# A Nanobody Against a Spirochete VapC Toxin

A phenylalanine stands at the centre of this site, among helix-borne hydrophobic side chains rimmed by charged and polar ones. It belongs to the target, a VapC family toxin of a type II toxin-antitoxin system from unclassified Spirochaetota. All structures and binding effects below were computed, not measured.

Target sequence: MKALDTNIIIRFLVNDDRKQGEAVKTLFIKAERRGESFFISNTVLLETIYVLDSVYEYDRQEILNALELMSMMKILVFENPVVVHDLIRSGRKSTVELEDLLVGLIAREHGCETTITFDKKAAASKLFEMLR

Starting nanobody: QVQLVESGGRLVQTGGSLRLSCAASGDTLSTYNTGWFRQAPGKEREFVAAILWFLGSSYYADSVAGRFTISRDNAKNTVALQMNSLKPEDTAIYYCAAVLEGVLSRKNLYWGQGTQVTVSS

Numbering is sequential along each chain and follows no antibody scheme. The central phenylalanine, target F12, initially met nanobody L52 and F54 from CDR2 and V103 from CDR3. Every mutation was made in the nanobody, and each mutant was built on and compared with the best design so far, the incumbent.

## 1. Y59->I

Y59 in CDR2 lay against target L69, M72 and M73. For binding, Y59->I was predicted to be detrimental. The mutant could not be placed reliably on the target; a short, branched side chain probably cannot cover this patch as a ring does.

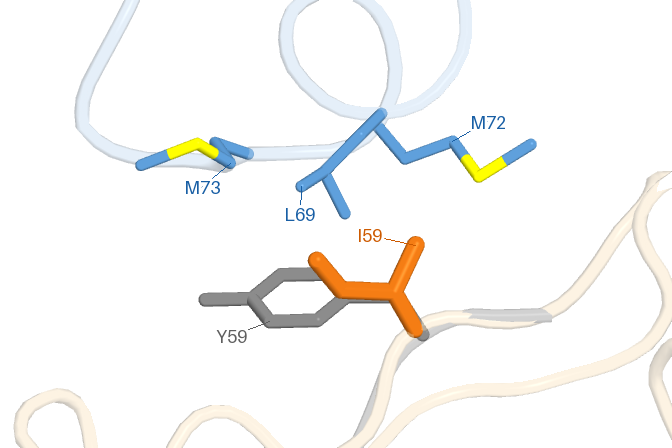
Y59->I overlaid on the earlier pose near target L69, M72 and M73, with the old side chain gray, the new one orange and target residues blue. Here and below, any dashes link polar atoms that lie close in one sampled model; the text follows the consensus of the predictions, so the two can differ.

## 2. V99->I

V99 in CDR3 had no persistent contact with the target. The computed binding call for V99->I was no change. Isoleucine likewise found no partner, and valine was retained.

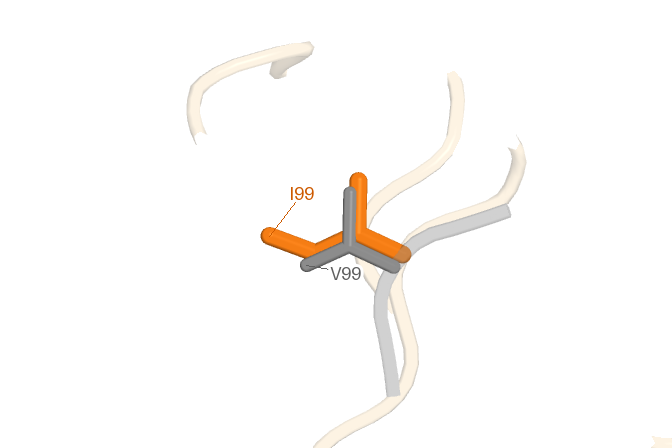
V99->I, with no target residue close enough to draw.

## 3. A50->V + F54->W + L104->M

In CDR2, A50 made no lasting contact, while F54 rested on target F12, K25, F28 and I29. In CDR3, L104 packed against target L13, L52, Y58, E62 and A66, with backbone hydrogen bonds to L13 and Y58.

Predicted affinity went up, making this mutant the incumbent. W54 and M104 kept their predecessors' partners, and V50 grazed target L69. The framework gained contacts with target Q61, N65 and E68, while F47 left target M72 and nanobody L52 left target M73. Fuller hydrophobic packing may have helped, but no single mutation could be credited from this comparison.

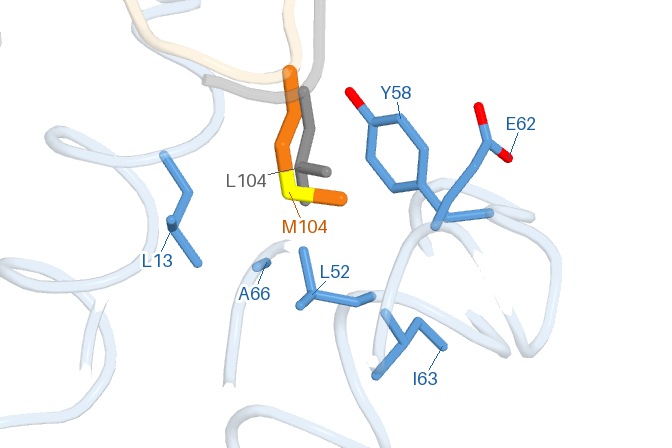
L104->M among target L13, L52, Y58, E62 and A66.

## 4. G102->Q

G102 in CDR3 skimmed target F12, L13, V14 and N15. In the prediction, G102->Q was detrimental to binding. No dependable pose emerged, suggesting that this close approach needs glycine's small size or backbone freedom.

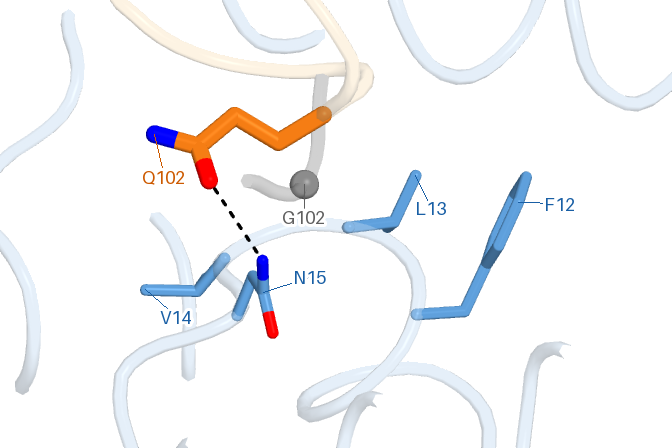
G102->Q beside target F12, L13, V14 and N15.

## 5. V50->D

V50 lightly touched target L69. The computed call for V50->D was a heavy loss. The complex could not be modelled with confidence, plausibly because a carboxylate beside leucine gives up water without gaining a polar partner.

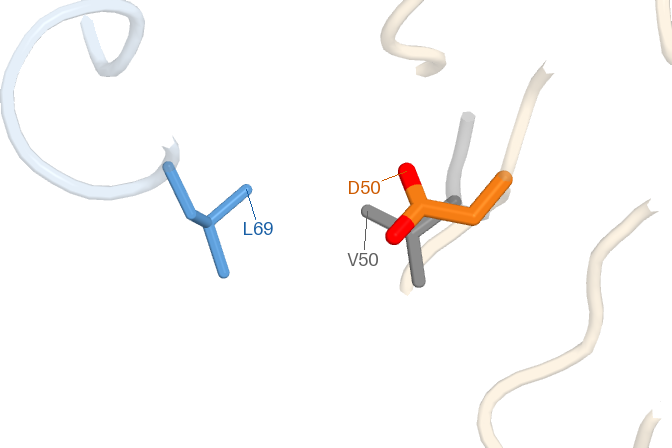
V50->D beside target L69.

## 6. S105->N

S105 in CDR3 brushed target L13, V14 and Y58. Predicted affinity for S105->N rose, and the mutation was kept. Asparagine added a faint contact with target N15, while framework D62 lost its backbone hydrogen bond to target E68. The longer amide may suit this loop edge, though such light contacts explained little.

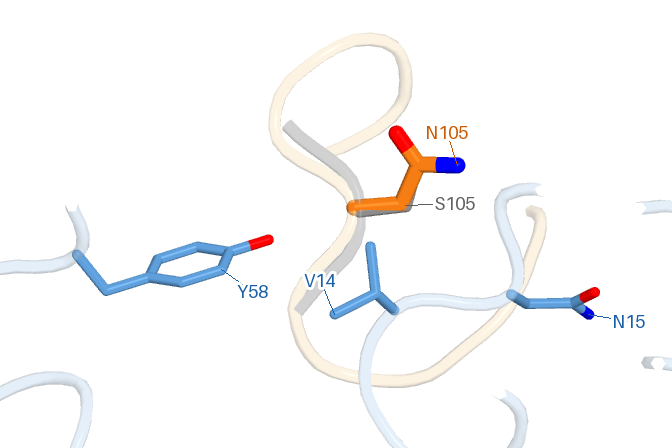
S105->N near target V14, N15 and Y58.

## 7. V50->A + M104->P + R106->S

V50 grazed target L69, and M104 sat among target L13, L52, Y58, E62 and A66. R106 in CDR3 lay on target Y58, hydrogen-bonded to the E57 backbone and formed a salt bridge with E62.

The combination was predicted to be severely detrimental, and it yielded no credible pose. Proline lacks a backbone NH, serine cannot form a salt bridge, and alanine offers less packing surface; any of these could have contributed.

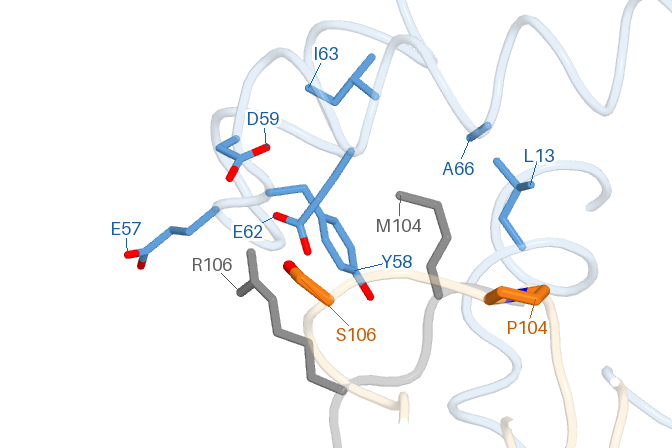
M104->P and R106->S overlaid on the earlier pose near target L13, E57, Y58 and E62.

## 8. V50->F + W54->Q + N105->L

V50 bordered target L69, W54 covered target F12, K25, F28 and I29, and N105 skimmed target L13, V14, N15 and Y58. The modelled binding call was a large loss, with the pose left uncertain. Crowding at 50, a missing ring at 54 and a missing amide at 105 were all possible, inseparable causes.

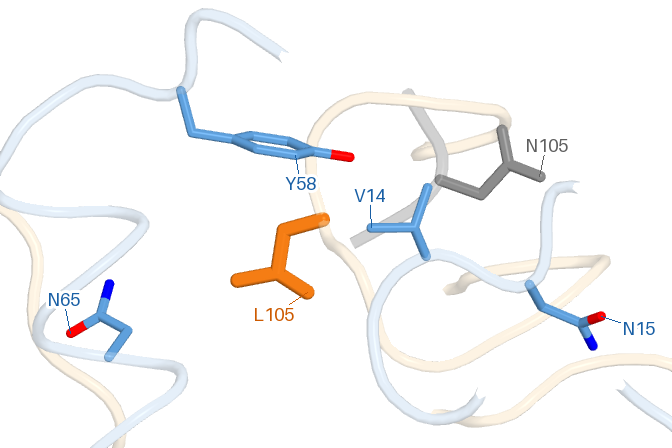
N105->L overlaid on the earlier pose near target V14, N15 and Y58.

## 9. V50->I

V50 still only just reached target L69. Predicted affinity for V50->I went up, and it became the incumbent. Isoleucine packed properly against that leucine, its extra carbon apparently closing a gap. Framework R45 and D62 also gained backbone hydrogen bonds to target N65 and E68, respectively.

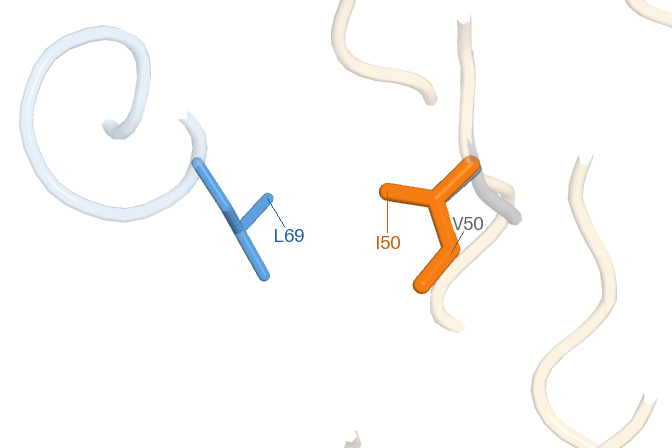
V50->I beside target L69.

## 10. E101->G

E101 in CDR3 packed on and hydrogen-bonded to target N15, and formed salt bridges with target R18 and K25, close to the like-charged E22. E101->G was computed to be detrimental. Glycine merely grazed target V14 and N15, and both M104 and N105 lost interactions with V14. Removing the side chain probably cost local contact and loosened the loop.

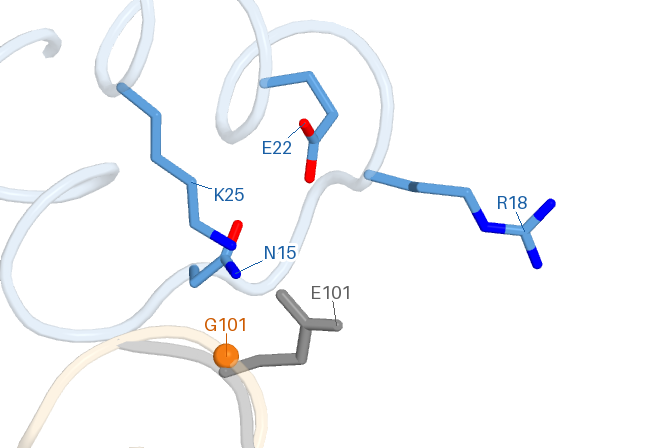
E101->G near target N15, R18, E22 and K25.

## 11. L52->M

Nanobody L52 packed against target F12. The predicted call for L52->M was a steep loss. Methionine kept F12 and reached target M73, but I50 and F47 lost target L69, R45 lost its bond to target N65, and D62 lay close to the like charge of target E68. The longer chain seemed to gain its contact by unseating its neighbours.

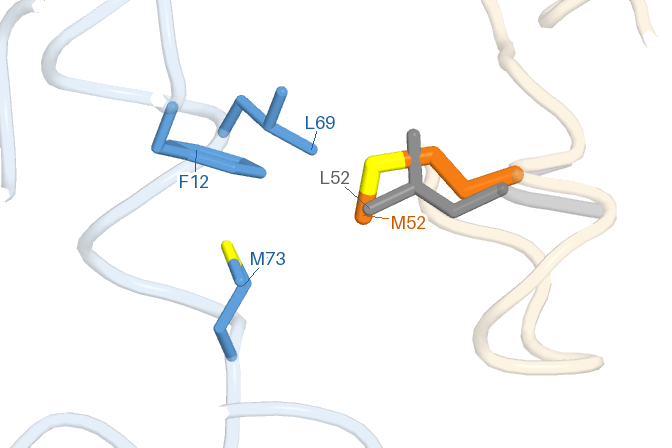
L52->M among target F12, L69 and M73.

## 12. S57->K

S57 in CDR2 hydrogen-bonded to target E32. Predicted affinity for S57->K increased, and lysine was carried forward. It packed along E32 and formed a salt bridge with it, a charge pairing that evidently outweighed the loss of the bridge between E101 and target K25.

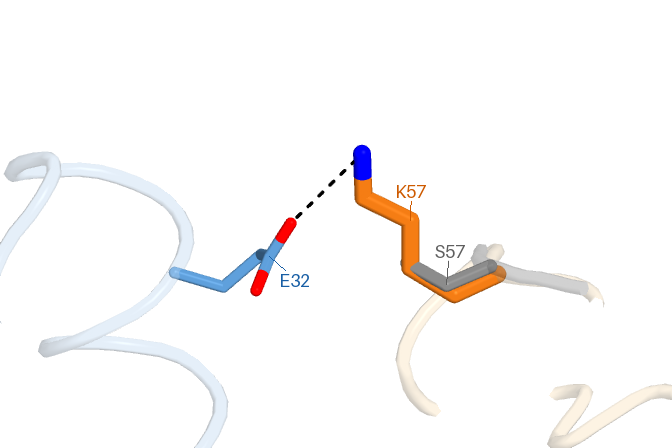
S57->K beside target E32.

## 13. W54->F

W54 lay across target F12, K25, F28 and I29. For binding, W54->F was predicted to be detrimental. Phenylalanine touched the same residues, while nanobody L52 regained target M73 and E101 regained target K25. Contacts alone did not explain the decline, but the larger indole probably covers this surface more completely.

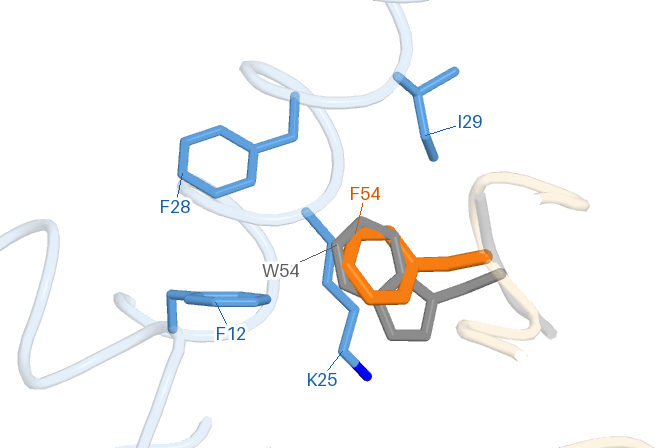
W54->F against target F12, K25, F28 and I29.

## 14. M104->I

M104 packed among target L13, V14, L52, Y58, E62 and A66. The computed call for M104->I was a major loss. Isoleucine preserved the backbone bonds to target L13 and Y58 but no longer touched V14 or E62. R45, F47 and R106 also lost interactions with target N65, L69 and Y56, respectively. A shorter side chain, branched next to the backbone, likely fitted the pocket poorly.

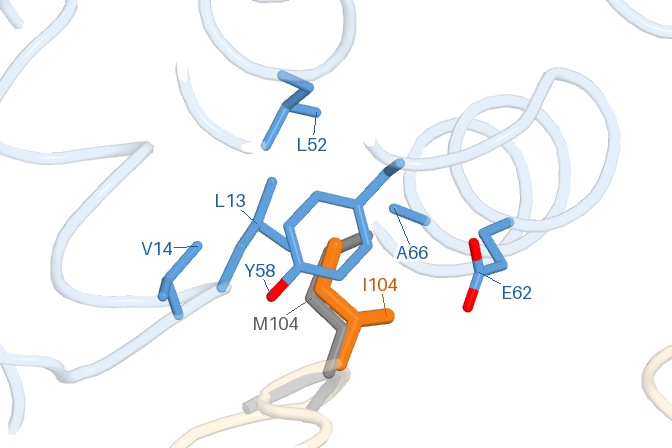
M104->I among target L13, V14, L52, Y58, E62 and A66.

## 15. E101->D

E101 now packed on and hydrogen-bonded to target N15. Predicted affinity for E101->D stayed about the same, and glutamate remained. Aspartate kept the packing without the hydrogen bond. Set beside glycine, this suggested that an acidic side chain resting on N15 mattered more than that particular bond.

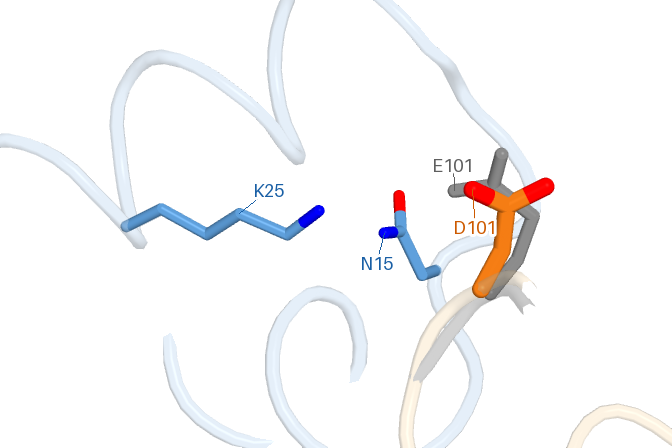
E101->D near target N15 and K25.

## 16. W54->F + M104->L + N105->S

W54 covered the patch around target F12 and F28, and M104 filled the pocket between target L13 and Y58. N105 by now hydrogen-bonded to the backbone of target V14 and N15.

Together, these reversions were predicted to be strongly detrimental. F54 kept the same partners, L104 lost target V14, and S105 only brushed target Y58. Framework F37, R45 and F47 lost interactions with target N65. The drop exceeded that for W54->F alone, implicating one or both CDR3 changes as well.

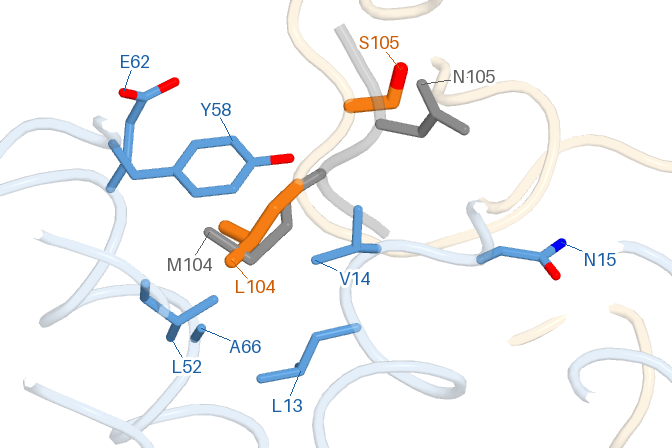
M104->L and N105->S near target L13, V14, N15 and Y58.

## 17. N105->S

N105 bonded to the main chain of target V14 and N15. The modelled call for N105->S was a loss. Serine only grazed target L13, V14 and Y58, while E101 and R106 lost hydrogen bonds to target N15 and Y56, respectively. Serine was presumably too short to replace the amide, consistent with the opposite exchange in mutant 6.

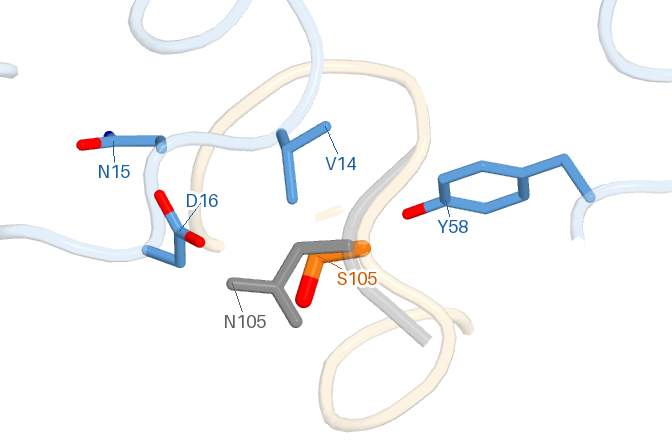
N105->S near target V14, N15, D16 and Y58.

## 18. Y59->R

Y59 still rested on target L69, M72 and M73. Predicted affinity for Y59->R fell sharply, and no trustworthy pose was found. With isoleucine also disfavored, this nonpolar patch appeared to prefer a broad, uncharged ring.

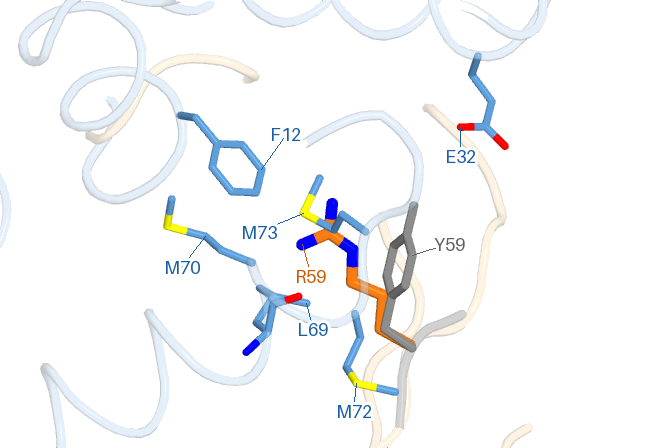
Y59->R overlaid on the earlier pose near target L69, M72 and M73.

## What the target favored

The best design was mutant 12, carrying A50->I + F54->W + S57->K + L104->M + S105->N. It was predicted to bind far better than the starting nanobody, through a confidently modelled interface.

Final nanobody: QVQLVESGGRLVQTGGSLRLSCAASGDTLSTYNTGWFRQAPGKEREFVAIILWWLGKSYYADSVAGRFTISRDNAKNTVALQMNSLKPEDTAIYYCAAVLEGVMNRKNLYWGQGTQVTVSS

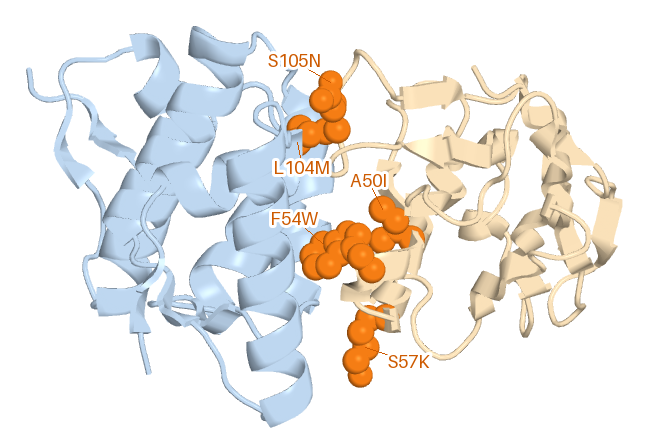
The final complex, with the target pale blue, the nanobody pale orange and side chains that differ from the start as orange spheres.

In CDR2, the predictions favored closely fitted hydrophobic residues: isoleucine at 50 against target L69, leucine at 52 against target F12, tryptophan at 54 over target F12, K25, F28 and I29, and tyrosine at 59 across target L69, M72 and M73. At the rim, they preferred lysine at 57, opposite target E32.

In CDR3, they favored an acidic residue at 101, glycine at 102, methionine at 104 and an amide at 105 able to reach the target's backbone. V103 and M104 held the main chain of target L13, R106 paired with target E62, and the framework lay along target Q61, N65, E68 and L69, although V103, R106 and the framework were never varied alone.

The predictions argued against charge at 50 or 59, a smaller hydrophobic side chain at 54 or 59, glycine at 101, bulk at 102 and serine at 105. They also warned against treating hydrophobic residues as interchangeable: methionine at 52 and isoleucine at 104 looked conservative, yet both carried large computed penalties.